# Minibinder design against a bacterial TusA family sulfurtransferase

Target sequence: DPMEKTRENTIDTCGLSCPQPALEVFNFIQQNGADTFSVLTDSVTSRENIIRTAQKHHYRLENEEKELMITVLHF

Starting binder: LAILRAELANSLRPFAEVRRLLAEYGSEPRRNRYYRDSLDIIRDAIAYIISEMKRRGAGEGLDAILEAVNN

Structure prediction before any mutation:
């Protein structure tokens, strides 16, 4: 089940309420030395929390895609 | 507004839990840093949510909550 949400370097946080999405991104960063990763979120509050968290850990938001209610953040 | 109140409650609960973990396990430097970083993330979320609630006209008790998580 965890592997379904973190395929390679993609973190699916849809369905989780703030602040859990940002905490999951933080845990991914701490456990992985990936150069890039992507995050799926379905919440504006979580999007803001995720972006600030990634930026504090020196990742820059490179691209953002939106489809219906889902936002894909590429770092 | 109801969504923001739910998000605030969902943020305060883990904030209290991580603060307890920091107090219990924070003497070990890596755990101290991990829990402090986690608290910063949750504190950021709380601050954002409170800011949005204030913009929508809700303000009662929010400054006290923010003060409590910042100490």
């Amino acid at each position: 089940d965890p592997m379904e949400k973190t395929r390679e370097n993609t973190i699916d946080t849809c369905g989780l309420s703030c602040p859990q999405p940002a905490l999951e991104v933080f845990n991914f960063i701490q456990q992985n030395g990936a150069d890039t990763f992507s995050v799926l979120t379905d919440s504006v509050t979580s999007r803001e929390n995720i972006i600030r968290t990634a930026q504090k850990h020196h990742y820059r938001l490179e691209n953002e895609e939106k489809e219906l209610m889902i936002t894909v953040l590429h770092f | 507004l109801a969504i923001l109140r739910a998000e605030l409650a969902n943020s305060l609960r883990p904030f209290a839990e991580v603060r307890r973990l920091l107090a219990e396990y924070g003497s070990e430097p890596r755990r101290n840093r991990y829990y402090r970083d986690s608290l910063d993330i949750i504190r950021d979320a709380i601050a954002y949510i409170i800011s949005e609630m204030k913009r929508r006209g809700a303000g009662e008790g929010l400054d006290a909550i923010l003060e409590a998580v910042n100490n």

All structures and binding changes here come from a computational model's assessment of the interface, with nothing measured experimentally.

## Binder helix 2 and target Thr45

The first variant is S38K+Y48S+I49V. In the starting binder, Ser38 only grazes target Leu23 and Phe26, Tyr48 lies against target Thr45 and Glu48, and Ile49 also meets that threonine. Computed binding goes down sharply. Lys38 gains contact with target Leu23 and Phe26 and Val49 keeps its partner, but Ser48 trades the ring's packing for hydrogen bonds to target Asn49 and Arg52. Binder Ile41 also loses its backbone hydrogen bond to target Asn49. The missing ring is a plausible cause, though it is not isolated.

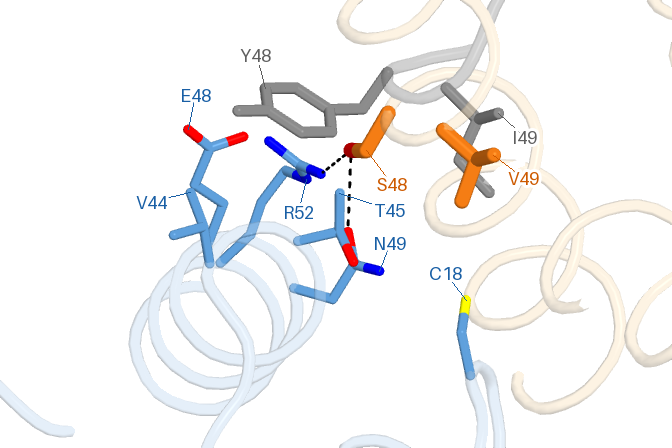
Y48S+I49V near target Thr45, Glu48, Asn49 and Arg52, with old side chains gray, new ones orange and target residues blue. In every panel, a dashed line is a polar contact in that particular model; the text goes by what most predictions agree on, which may be fewer bonds.

## The target's Pro19, Leu23 and Phe26 surface

S11L+I42L alters Ser11 and Ile42, which both rest on target Pro19, with the isoleucine also reaching target Leu23. The variant is predicted to bind far worse than the start. It cannot be placed reliably on the target, so no contacts explain the loss. The fit around the proline may be sensitive to side-chain shape.

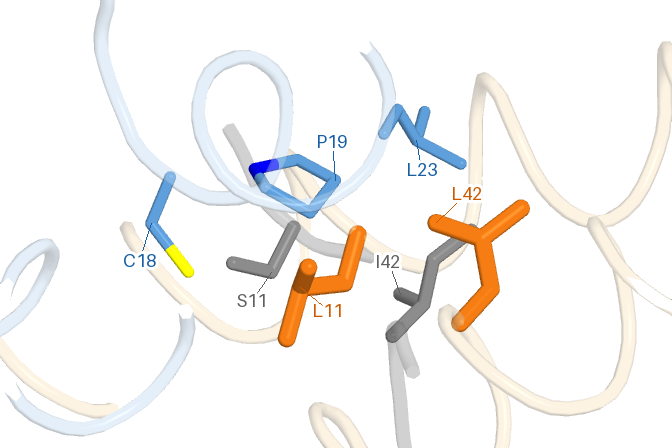
S11L+I42L beside target Cys18, Pro19 and Leu23.

In I41S+I49M, the outgoing Ile41 nestles among target Ala22, Leu23, Phe26 and Thr53, while Ile49 touches target Thr45. The calculation strongly disfavors the pair and finds no dependable binding arrangement. A small, polar serine probably leaves the largely hydrophobic site unfilled.

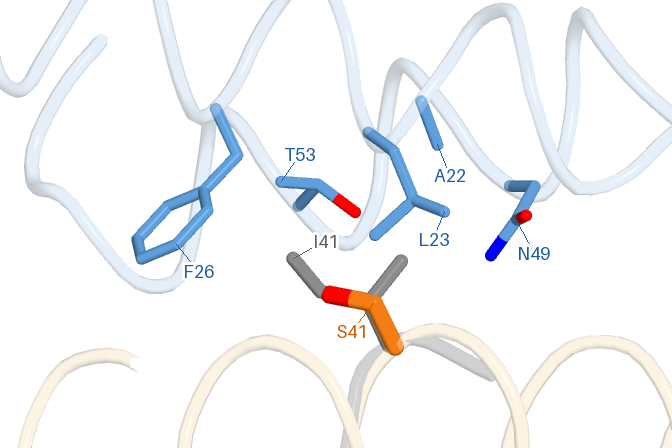
I41S laid onto the earlier design's pose, among target Ala22, Leu23, Phe26 and Thr53.

P14M+D37M+S38Q replaces Pro14, on target Pro19, and Asp37, on target Phe26, along with the lightly engaged Ser38. This variant is predicted to bind better and becomes the incumbent, carrying all three changes forward. Both methionines keep their predecessors' partners, and Gln38 settles against target Leu23 and Phe26. Elsewhere, binder Glu7 gains contact with target Cys18, binder Asn10 hydrogen-bonds to that cysteine's backbone, and binder Asp40 forms a salt bridge with target Lys56. Longer, uncharged side chains may cover the nonpolar surface better, but no single change can take the credit.

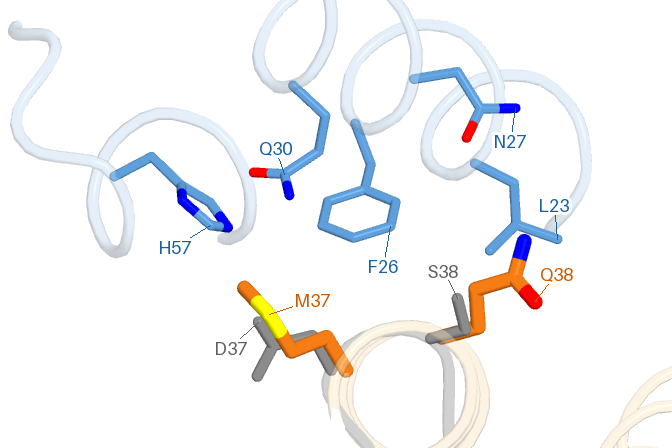
D37M+S38Q facing target Leu23, Phe26 and Asn27.

## Around target Arg52 and Lys56

M14Y+I41S+D44W changes Met14 over target Pro19, Ile41 in its hydrophobic site, and Asp44, which forms salt bridges with target Arg52 and Lys56. The result is far inferior to the incumbent by the score, and its position on the target is uncertain. Serine at 41 is again a suspect, as is the exchange of a complementary charge for a bulky ring.

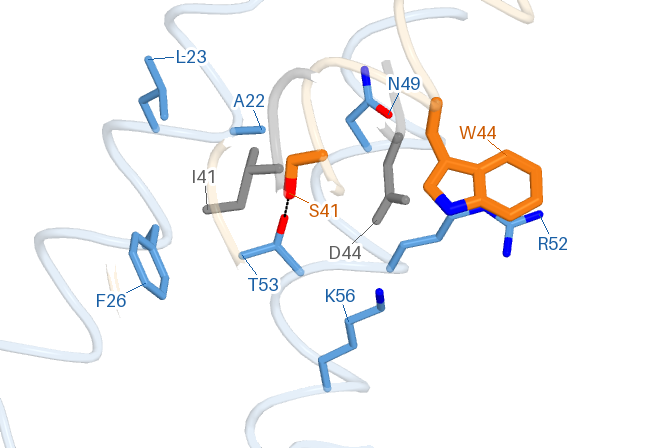
I41S+D44W with target Leu23, Phe26, Arg52 and Lys56.

Y34M+D44Y replaces the same aspartate together with Tyr34, which leans on target Phe26 and hydrogen-bonds to target Asn27. These changes are expected to hurt. Met34 hardly reaches the phenylalanine, and Tyr44 lies against target Asn49 and Arg52 without salt bridges. Binder Asp40 picks up a bridge to that arginine, apparently too little to offset the losses, which include the backbone hydrogen bond of binder Ile41.

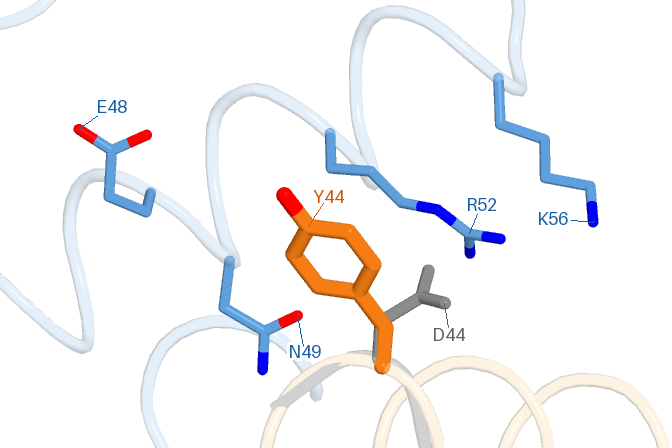
D44Y beside target Glu48, Asn49, Arg52 and Lys56.

## Binder positions 7 and 38 and their surroundings

Next comes E7Y+Q38D. The incumbent's Glu7 touches target Cys18 and Thr45 and hydrogen-bonds to target Ser43 and Thr45, while its Gln38 covers target Leu23 and Phe26. Computed binding goes down steeply, leaving no trustworthy complex to inspect. Tyrosine may fit poorly among the glutamate's partners, and aspartate would put a charge against nonpolar side chains.

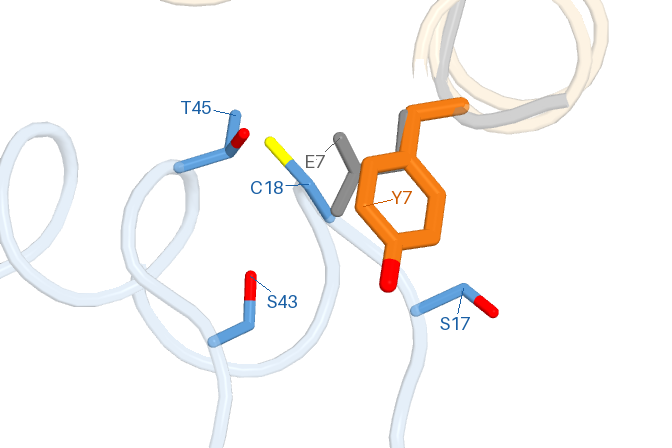
E7Y laid onto the earlier design's pose, near target Cys18, Ser43 and Thr45.

E7S+Q38E+A45H changes those two positions and Ala45, which only brushes target Cys18, Pro19 and Asn49. It is predicted to bind much worse, again without a reliable placement. Serine may be too short for the glutamate's hydrogen bonds, histidine may crowd the alanine's space, and position 38 is once more acidic.

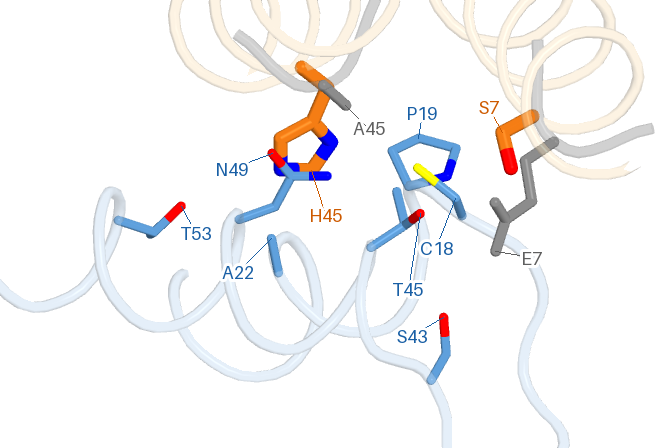
A45H+E7S with target Cys18, Pro19, Ser43, Thr45 and Asn49.

A16R+Q38L pairs a change at Ala16, which has no lasting target contact, with another at Gln38 on the nonpolar surface. Computed binding is about the same, and the incumbent stays. Arg16 finds no steady partner, while Leu38 covers target Leu23 and Phe26 as glutamine does. This suggests that packing matters more here than the amide group.

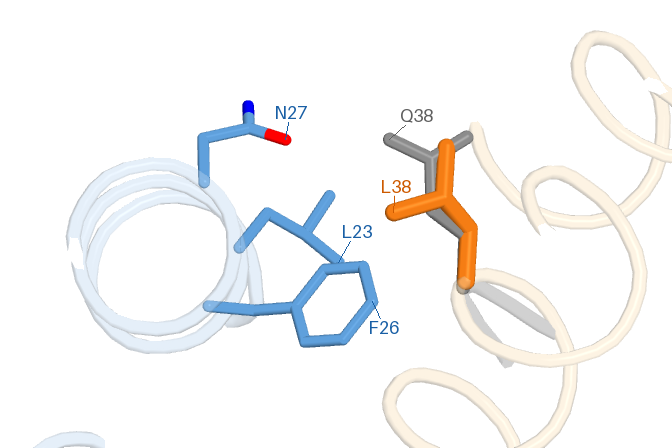
Q38L against target Leu23, Phe26 and Asn27.

E7Q+I41S neutralizes the glutamate bonded to target Ser43 and Thr45 and shrinks the isoleucine beside target Ala22 and Phe26. The pair is heavily disfavored by the calculation, and its binding geometry is unresolved. Every variant containing I41S has fared very poorly, although always with other changes, so the effect of Gln7 itself is unknown.

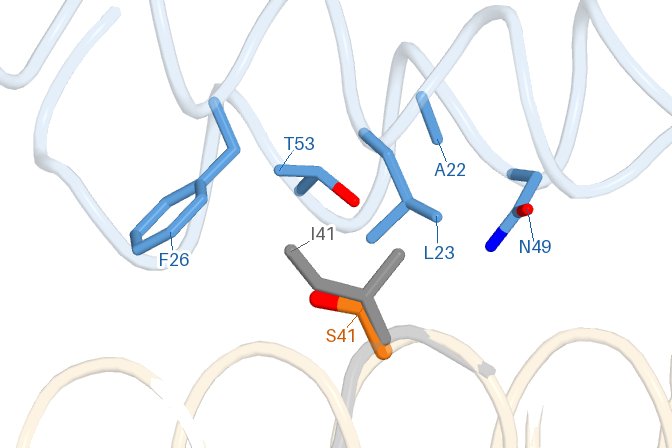
I41S laid onto the earlier design's pose, with target Ala22, Phe26, Asn49 and Thr53.

Y34N+Q38N+D44E shortens Tyr34 and Gln38, both in contact with target Phe26, and lengthens the acid paired with target Arg52 and Lys56. The combination is expected to hurt greatly. Glu44 keeps both salt bridges, but Asn34 only skims the phenylalanine and Asn38 retains just target Leu23. The binder's Asp40 salt bridge and Ile41 backbone hydrogen bond also disappear. Uncovering the target's aromatic ring is a likely contributor.

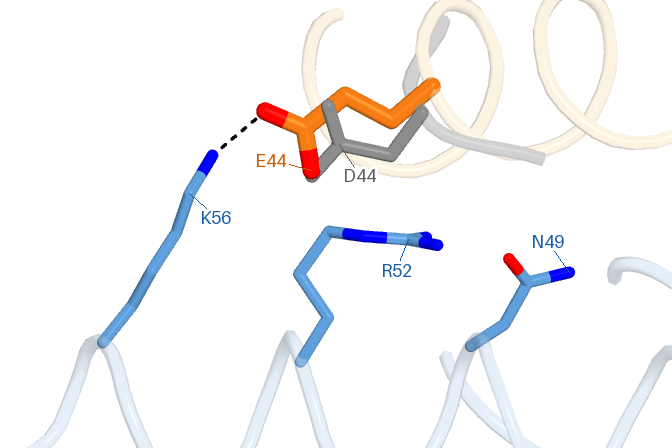
D44E near target Asn49, Arg52 and Lys56.

E7V+M14F replaces the hydrogen-bonding Glu7 and the Met14 that rests on target Pro19. By the score, this variant is inferior. Phe14 spreads across target Pro19, Gln20 and Leu23, whereas Val7 makes only faint contact with target Ser17, Cys18 and Thr45. The broader aromatic contact seems not to repay the lost hydrogen bonds.

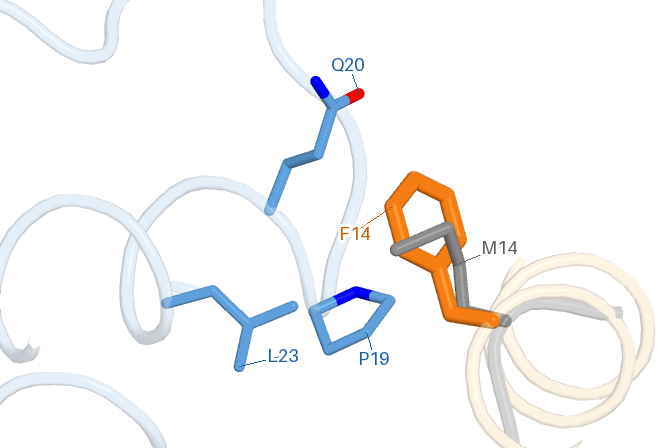
M14F over target Pro19, Gln20 and Leu23.

## Beyond the rim of the interface

L1D+Y25N changes Leu1 at the binder's N-terminus and Tyr25 in helix 1, neither of which touches the target consistently. Computed binding goes up, and both changes join the incumbent. Asp1 and Asn25 have no steady target partners either, so contacts do not explain the gain. An indirect effect on the binder's fold is possible, since aspartate often suits the start of a helix.

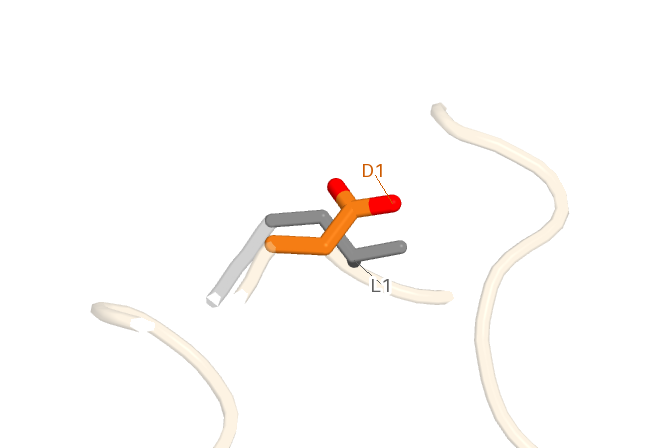
L1D, with no target residue close enough to be drawn.

## Around target Cys18 and Asn49

Y34F+A45V removes the Tyr34 hydroxyl, which bonds to target Asn27, and enlarges Ala45, loosely set against target Cys18, Pro19 and Asn49. The variant is predicted to bind worse than the new incumbent. Phe34 stays on target Phe26 without the hydrogen bond, and Val45 presses against target Pro19 and Asn49. Binder Glu7 loses its bond to target Ser43, and binder Ile41 its backbone bond. Valine may wedge the surfaces apart, though the missing hydroxyl could also matter.

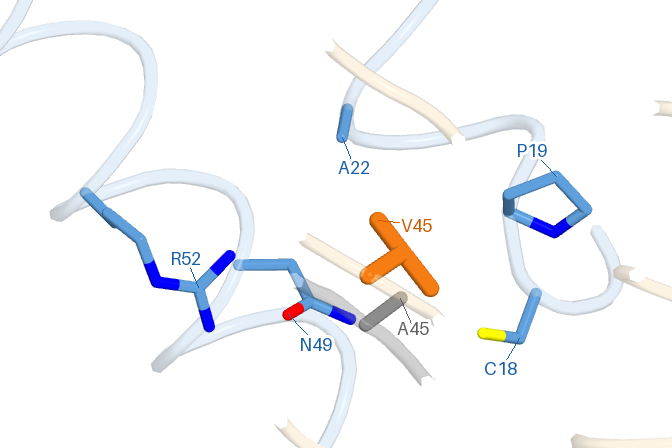
A45V among target Cys18, Pro19, Ala22 and Asn49.

N10H+D44H replaces Asn10, bonded to the backbone of target Cys18, and Asp44, which in this incumbent lies against target Arg52 and pairs with target Lys56. The calculation disfavors it. His10 preserves the hydrogen bond and adds contact with target Ser17, while His44 stays by the arginine but forms no salt bridge. The lost negative charge is the likelier cause.

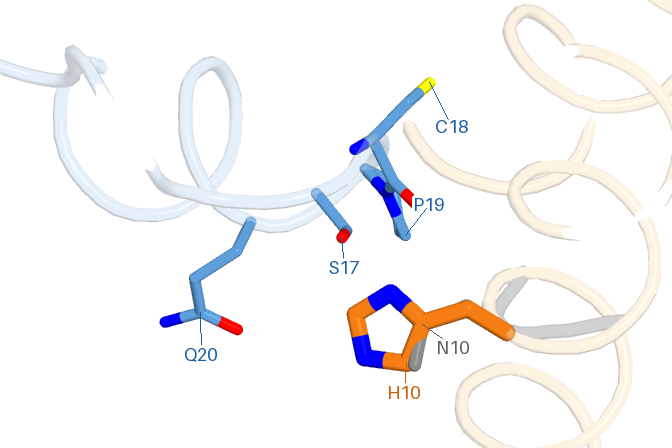
N10H beside target Ser17, Cys18, Pro19 and Gln20.

E7K+D40L removes two binder acids: Glu7, bonded to target Ser43 and Thr45, and Asp40, paired with target Lys56. Computed binding goes down a long way. Lys7 keeps the contacts with target Cys18 and Thr45 but not the bond to the serine, and Leu40 has no stable partner. Binder Tyr48 gains contact with target Arg52, yet binder Ile49 leaves target Thr45 and the binder's Ile41 backbone bond is lost. Either acid's removal could be responsible.

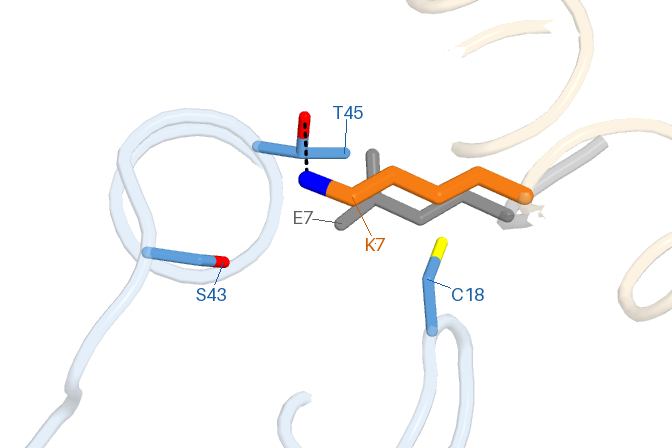
E7K near target Cys18, Ser43 and Thr45.

## The whole interface

The best design carries L1D+P14M+Y25N+D37M+S38Q. It is predicted to bind far better than the start, with a confidently modelled interface.

Final binder: DAILRAELANSLRMFAEVRRLLAENGSEPRRNRYYRMQLDIIRDAIAYIISEMKRRGAGEGLDAILEAVNN

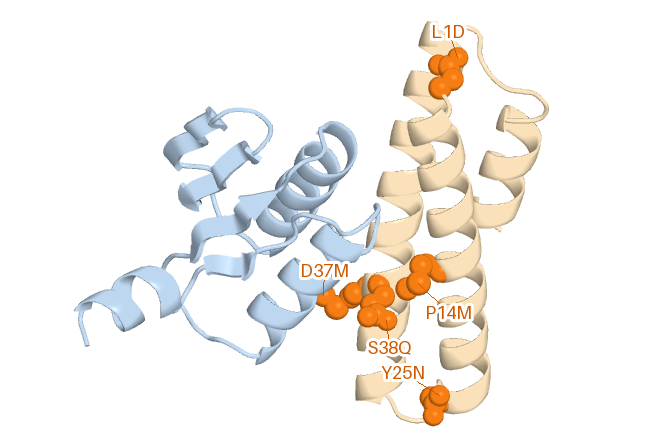
The final complex, with the target pale blue, the binder pale orange and side chains that differ from the start as orange spheres.

The predictions favor a binder that covers target Pro19, Leu23 and Phe26 with substantial, uncharged side chains. On the binder, that means isoleucines at 41 and 42, methionines at 14 and 37, tyrosine at 34, and glutamine or leucine at 38. Binder Tyr48 and Ile49 extend the packing to target Thr45, while positions 11 and 45 appear best left small.

Around this core, the calculation prefers Glu7 for the hydroxyls of target Ser43 and Thr45, Asn10 for the backbone of target Cys18, and acids at binder positions 40 and 44 facing target Arg52 and Lys56. Every variant seen to lose the bond between the binder's Ile41 backbone and target Asn49 is disfavored.

Because the changes come in groups, these preferences remain inferences. The predictions argue against serine at binder position 41 or 48, an acid at 38, replacing Glu7 or Tyr34, and removing the negative charges opposite the target's basic patch.